Side-chain replacements in a minibinder against the glucose-specific IIA component

The target was the glucose-specific IIA component of the PTS system.

Target sequence: MFNFLKKKKEVSIVAPMTGEIIEIGKVPDKVFAEKMVGDGLAIKPTDGVVVAPCNGKVIQVFPTKHAMGLLTLEGLEILIHIGLDTVSLKGNGFKIFVEPGDNVKKGDRLLKVDLDYVSENAKSTITPIIITNIDAVNRLLVRNGTVEKGKDVIMSIELK

Starting binder sequence: MERFRENKITRKMLRRIKKFEEIAERLFEENEDLLREVYGDTFDRIMRDPSARRIFLKIFLTDRFQVHDELRKEVEEELEEDLLEEEEE

Backbone model:
Amino acid sequence: MFNFLKKKKEVSIVAPMTGEIIEIGKVPDKVFAEKMVGDGLAIKPTDGVVVAPCNGKVIQVFPTKHAMGLLTLEGLEILIHIGLDTVSLKGNGFKIFVEPGDNVKKGDRLLKVDLDYVSENAKSTITPIIITNIDAVNRLLVRNGTVEKGKDVIMSIELK
Amino acid sequence: MERFRENKITRKMLRRIKKFEEIAERLFEENEDLLREVYGDTFDRIMRDPSARRIFLKIFLTDRFQVHDELRKEVEEELEEDLLEEEEE
């Protein structure tokens, strides 16, 4: 009845990589740009270290290590897809430091990618960061500009 | 501030996402034996966890799009046909 008494769940997501924010609609991959997997943004990275954007659990690491999923304590599902067409690299250029089931804190190192290798052998280093269970989200705020991994908030999410 | 803006969550976007998931599930079922071989012992854990399964299926379809032009075109046509059918109702 009195929804003003309901405590809203809010999640802040920090940059998992240092670089420049790319609007999701400008990602050169139709699946991401048209939000077929969810909503968010991307980063064009300047450094290959990938850190946890939130407190939560690692729930998926793809065998080729180019993509991973995190679940926040609040139930938000976050996909980090490192580069574009990077499944074709078959794990080359990626070093993983975590496994499914691991608990992580904001800023913990997850993975290191060789950005030169990716840019030479795949379509792009542009890295989508997507909320995949967007139907659980009431409001999504995204930023622009240059960001530093583990420090700058890039998304603010209000859950239903 | 000027650095943050709201991304609107629309009914059309949610329908598109749901249809993409349905297509991913169908294509996964058609390839399950191969995927079980690739994932080995962790397959059942991934499929049992709803969030892990959701992310897995979305990336599975996304990655096949990146390497299979004919599949991508067929799936894109199916997504467009689904949206048109809903508009006609």
């Amino acid at each position: 009845m009195f929804n003003f008494l309901k405590k809203k769940k809010e999640v802040s997501i920090v940059a998992p990589m240092t670089g420049e924010i790319i609007e999701i609609g400008k990602v050169p991959d139709k699946v991401f740009a048209e939000k077929m997997v969810g909503d968010g943004l991307a980063i064009k990275p300047t450094d290959g270290v990938v850190v946890a954007p939130c407190n939560g659990k690692v729930i998926q690491v793809f065998p080729t290590k180019h993509a991973m999923g995190l679940l926040t304590l609040e139930g938000l599902e976050i996909l980090i897809h490192i580069g574009l067409d990077t499944v074709s690299l078959k794990g080359n250029g990626f070093k993983i430091f975590v496994e499914p089931g691991d608990n992580v804190k904001k800023g913990d190192r997850l993975l290191k990618v060789d950005l030169d290798y990716v840019s030479e052998n795949a379509k792009s280093t542009i890295t989508p960061i997507i909320i995949t269970n967007i139907d659980a989200v009431n409001r999504l705020l995204v930023r622009n500009g240059t960001v530093e991994k583990g420090k700058d908030v890039i998304m603010s999410i209000e859950l239903k | 501030m000027e650095r943050f803006r709201e991304n609107k969550i629309t009914r059309k976007m949610l329908r598109r996402i749901k249809k993409f998931e349905e297509i991913a599930e169908r294509l996964f079922e058609e390839n399950e034996d191969l995927l079980r071989e690739v994932y080995g012992d962790t397959f059942d854990r991934i499929m049992r966890d709803p969030s892990a399964r959701r992310i897995f299926l979305k990336i599975f379809l996304t990655d096949r799009f990146q390497v299979h032009d004919e599949l991508r075109k067929e799936v894109e046509e199916e997504l467009e046909e689904d949206l048109l059918e809903e508009e006609e109702e």

All structures and binding effects here were predicted by a model, and experiments might show otherwise.

The first variant, F20Y/F56I, was predicted to be harmless. Binder Y20 stayed against target V31 and M36 but left V37. The smaller I56 kept target Q60 and gave up F62, which binder I55 picked up, perhaps compensating. The starting design remained the incumbent, the best design so far and the base for the next variant.

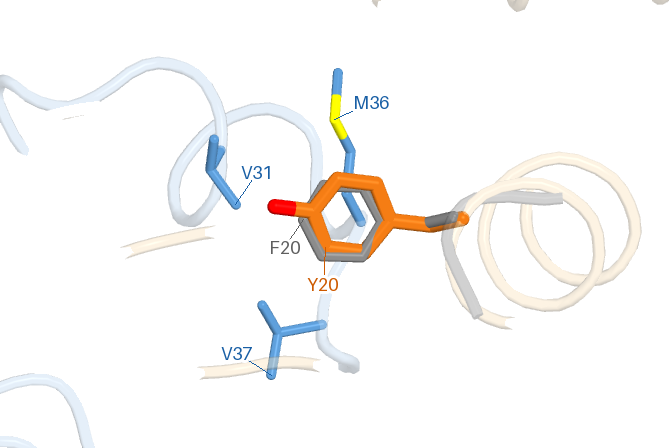
F20Y beside target V31, M36 and V37, with the old side chain gray, the new one orange and target residues blue. The close-ups each come from a single predicted structure, whose polar contacts are dashed; the description keeps to bonds found in a majority of the models.

I55M/T62I outperformed the incumbent in silico and took its place. In binder helix 3, the flexible M55 traded target T132 for Q60, E77 and L79, while I62 kept target F32 and exchanged V31 for V37. Longer reach at 55 and removal of a hydroxyl at 62 may both have suited this largely nonpolar surface, though neither replacement was tested alone.

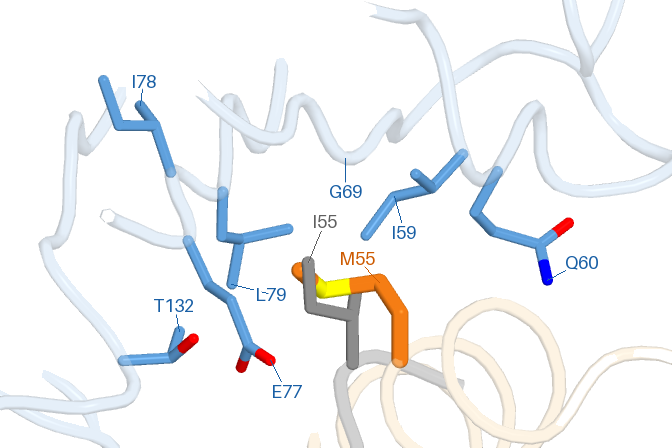
I55M among target I59, Q60, G69, E77, L79 and T132.

I9R/A52L brought a large predicted loss and was discarded. Binder I9, in a loop, had rested on target I134 and V137. Arginine hydrogen-bonded to their backbones but lost the V137 packing and brought positive charge near target K160. Since binder L52 kept alanine's contacts, position 9 was the likelier cause.

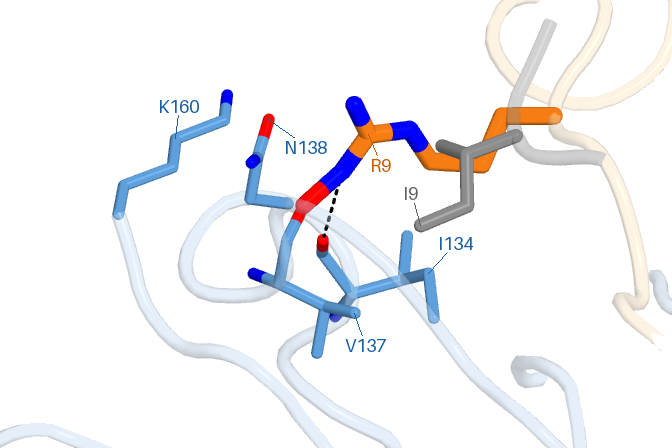
I9R near target I134, V137 and K160.

T42V/R54K/F56Y/K58L left predicted binding about the same, and the incumbent stayed. Binder position 42 had no lasting target contact in either form. K54 preserved the salt bridge to target E77, Y56 still lay against target Q60 and F62, and L58 touched target T132 without lysine's hydrogen bond, suggesting that bond was dispensable.

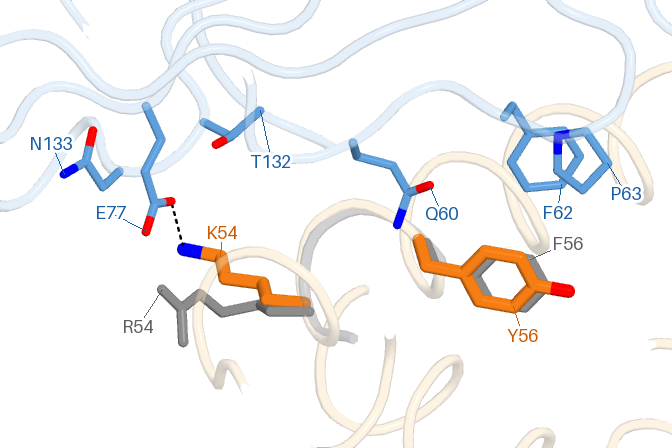
F56Y and R54K with target Q60, F62 and E77.

F4W/N7D/F65Y was predicted to boost binding and became the incumbent. On the binder's strand, the larger W4 ring kept phenylalanine's partners, including target L141, V153 and I154, and added M155. Binder D7 gained a salt bridge to target K35, although it sat near the like-charged D39, and Y65 extended from target V31 to K30. Broader aromatic packing and the new charge pair could each have contributed.

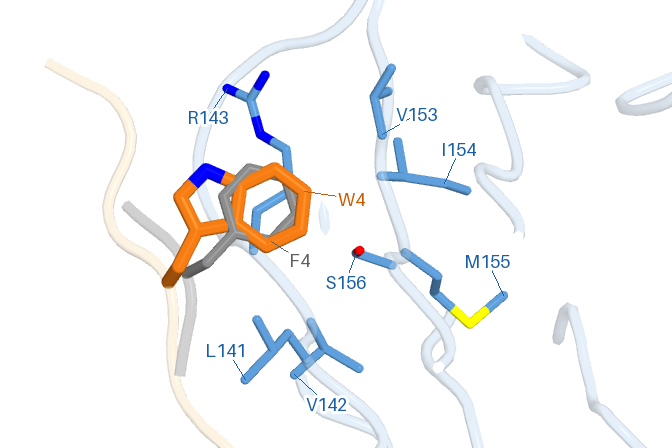
F4W against target L141, V142, R143, V153, I154 and M155.

I17V/R48S performed on a par with the incumbent in silico and was not kept. In binder helix 1, the shorter V17 held target V37 but lost G38 and I134, while position 48 made no persistent contact before or after. A small nonpolar trim at 17 appeared tolerable.

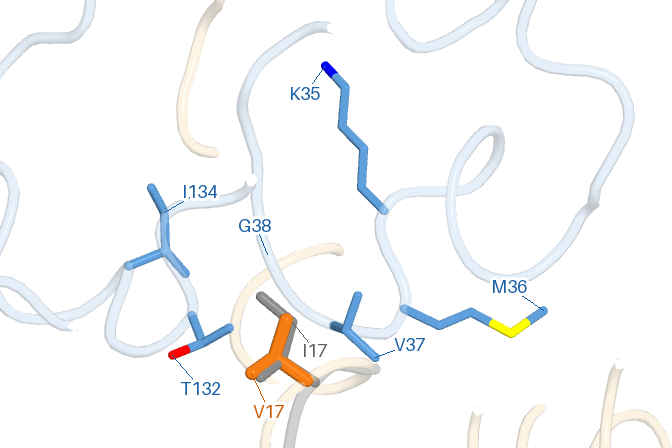
I17V beside target V37, G38 and I134.

F56Y/F60Y/D63E/Q66W underperformed in silico and was dropped. Binder W66 still hydrogen-bonded to target D29 but lost glutamine's packing with L84 and D85 and its bond to the D85 backbone, a plausible cost. Binder E63 retained hydrogen bonds to target H66 and H81, Y56 lost target P63, and position 60 still only grazed target F62.

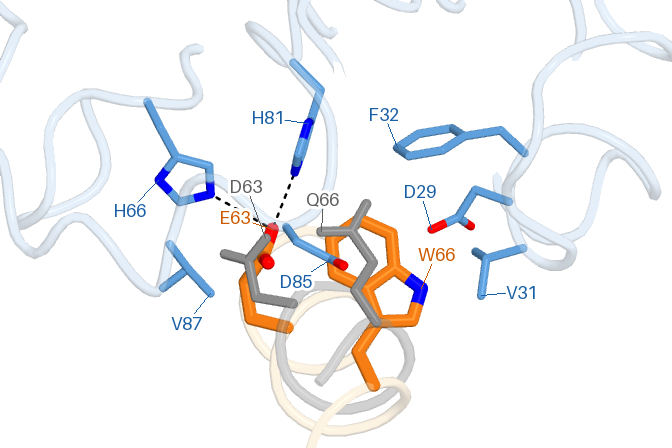
Q66W and D63E with target D29, H66, H81 and D85.

I9W/I17V/K58T/Y65F was expected to be a much weaker binder and was set aside. Binder W9 spread onto target N138, R139 and L140, while V17 made only glancing contacts. T58 met target V37, and F65 exchanged target K30 for M36. The bulky tryptophan may have unseated the neighbouring helix, but the contacts did not establish a cause.

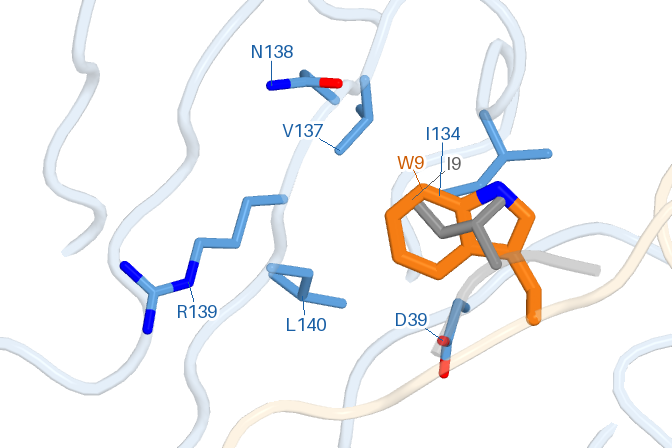
I9W among target I134, V137, N138, R139 and L140.

R5A/M13L/L14Q/I17K was predicted to be harmful, so the incumbent stood. Binder A5 lost the salt bridge to target E23, and K17 kept target I134 but left V37 and G38. L13 retained methionine's partners, and Q14 hydrogen-bonded to target D135 where leucine had packed. A charge in the nonpolar site around 17 was one likely penalty.

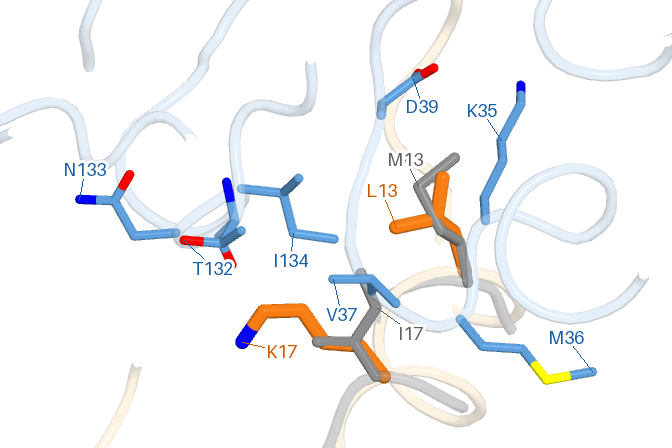
I17K and M13L near target K35, V37 and I134.

A predicted loss followed I9D/K58R/F60L, which was not adopted. Binder D9 let go of target I134 and V137, whereas R58 settled against target T132 and position 60 stayed marginal. A short, charged side chain favors water, which probably made aspartate a poor substitute for isoleucine on this hydrophobic patch.

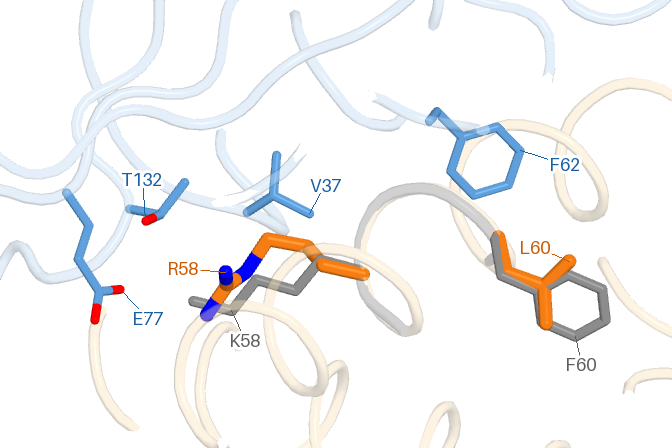
K58R and F60L with target F62 and T132.

M13V/F56Y was neutral in silico and left the incumbent in place. Binder V13 kept target K35 but no longer reached I134, and Y56 kept target Q60 and F62 but not P63. Those contacts were perhaps minor, or offset by new ones between binder helix 3 and target I59 and E77.

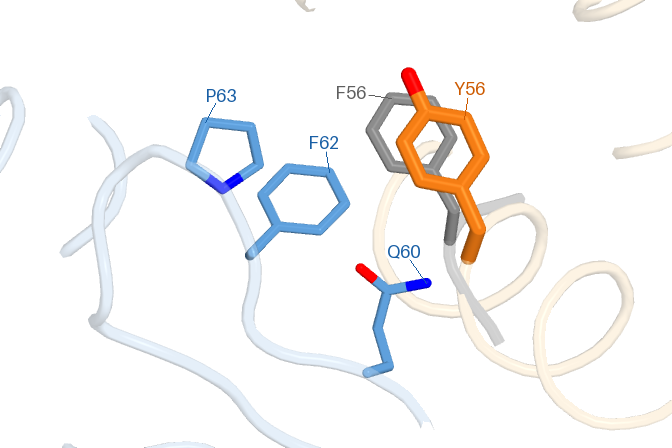
F56Y beside target Q60, F62 and P63.

W4Q/M55L/I62F/Q66D was predicted to diminish binding sharply and was rejected. It altered binder residues that had engaged the target's L141 strand, L79, F32 and D29, respectively. The model could not place this variant reliably, so its contacts were unknown. Losing the aromatic ring at 4 and putting an acid near target D29 and D85 were possible causes.

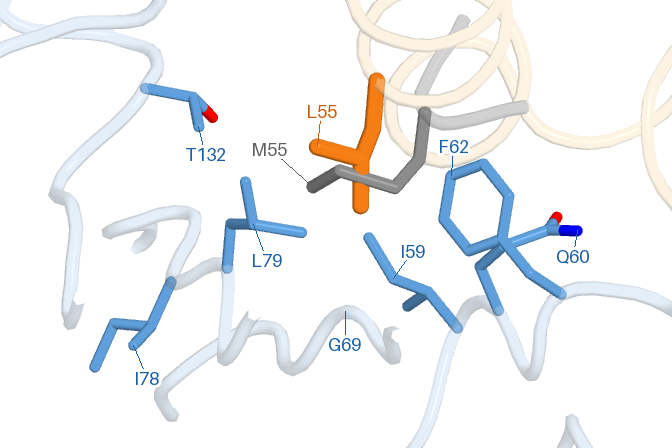
M55L with target I59, Q60, G69 and L79.

R16L/I17A/S51V underperformed the incumbent in silico and went no further. Binder L16 stayed on target M36 but lost arginine's hydrogen bond to the E34 backbone. A17 gave up target V37, G38 and I134 and merely brushed M36. New packing by V51 on target I59 and E77 apparently could not repay these losses.

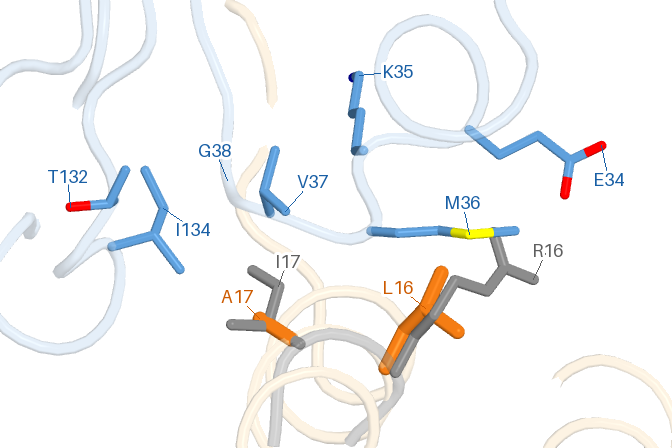
I17A and R16L near target E34, M36, V37 and I134.

For R5I/R16Q/I17L/Y65K, the predicted loss was large, and the incumbent held. Binder I5 lost the salt bridge to target E23, Q16 lost target M36, and L17 traded target G38 for M36. K65 abandoned tyrosine's contacts with target K30 and V31. Binder F20 also left V31, and Q66 lost its hydrogen bond to target D29, suggesting that this whole patch had loosened.

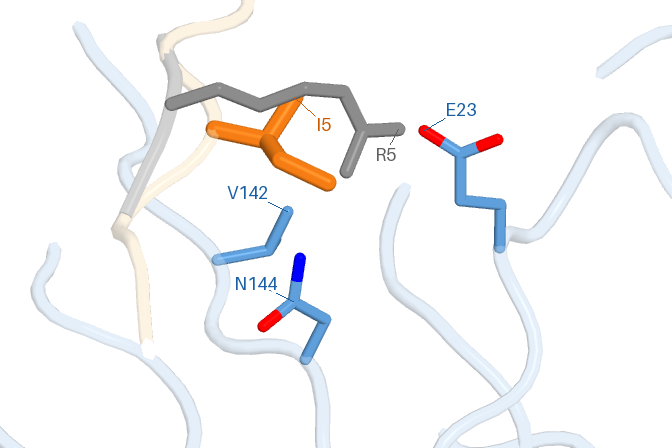
R5I beside target E23, V142 and N144.

D7R/I46V made little predicted difference and was not carried forward. Reversing the charge at binder position 7 swapped a salt bridge with target K35 for one with D39, leaving a like-charged neighbour either way, which may explain the tie. Binder position 46 hardly reached target Q60 in either form.

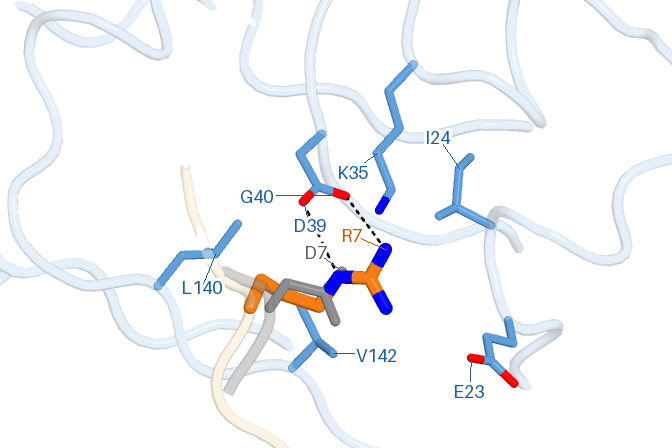
D7R with target K35, D39, L140 and V142.

R3K/E6Q/D63A/V67T was expected to be a stronger binder and became the incumbent. Binder K3 kept the backbone bonds to target N144, but Q6 lost the salt bridge to target R139, A63 lost the hydrogen bonds to target H66 and H81, and T67 left target D85. Elsewhere, binder D49 paired with target K57 and S51 bonded to target E77. The contacts did not clearly explain the gain, though alanine may have avoided the cost of stripping water from an aspartate.

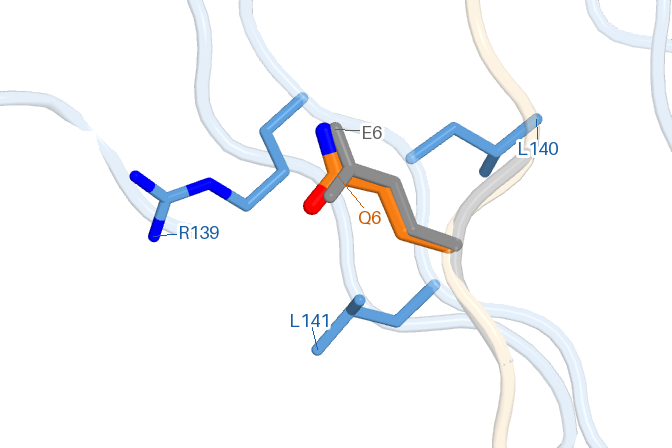
E6Q beside target R139, L140 and L141.

E2P/R5E/K58L was predicted to be harmless but did not displace the incumbent. Binder P2 and L58 still touched target R143 and T132, respectively. E5 approached the like-charged target E23 yet kept its backbone pairing with V142, suggesting that positive charge at 5 was not essential.

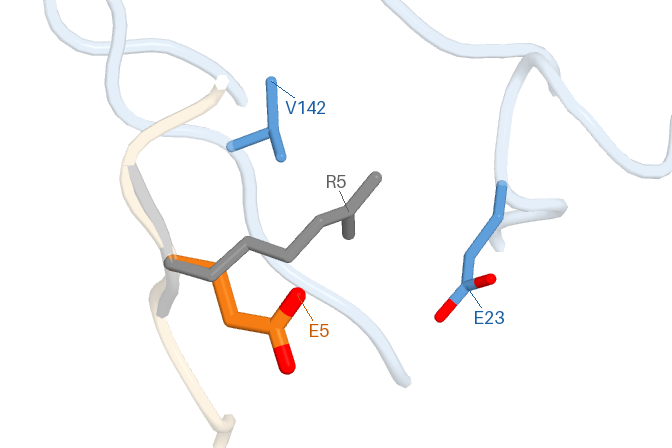
R5E near target E23 and V142.

The best design overall combined I55M/T62I, F4W/N7D/F65Y and R3K/E6Q/D63A/V67T. It far outperformed the starting design in silico, and its interface was predicted with confidence.

Final binder sequence: MEKWRQDKITRKMLRRIKKFEEIAERLFEENEDLLREVYGDTFDRIMRDPSARRMFLKIFLIARYQTHDELRKEVEEELEEDLLEEEEE

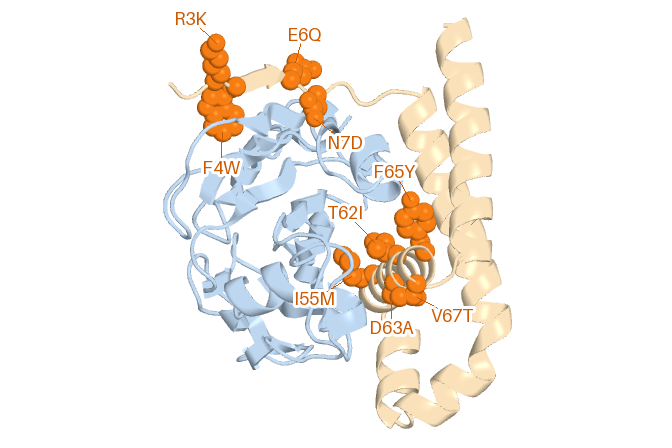
The final complex, with the target pale blue, the binder pale orange and side chains that differ from the start as orange spheres.

The predictions favored a binder that paired its backbone with target L140, V142 and N144 and covered the nonpolar patches with well-fitted side chains. That meant a large aromatic at binder position 4, isoleucine at 9 against target I134 and V137, a branched nonpolar residue such as isoleucine or valine at 17, and an aromatic at 20. In binder helix 3, they favored M55 and the unchanged I59 against target L79, I62 against target F32 and V37, an aromatic at 65 over target V31, and glutamine at 66 between target D29 and D85. Binder positions 5 and 7 tolerated either charge, 56 and 58 accepted some alternatives, and 63 needed no acid.

The changes to avoid, on these predictions, were charge or great bulk at binder position 9, lysine or alanine at 17, loss of the ring at 4 or 65, and tryptophan or aspartate at 66. Because every variant combined replacements, each of these preferences remained an inference.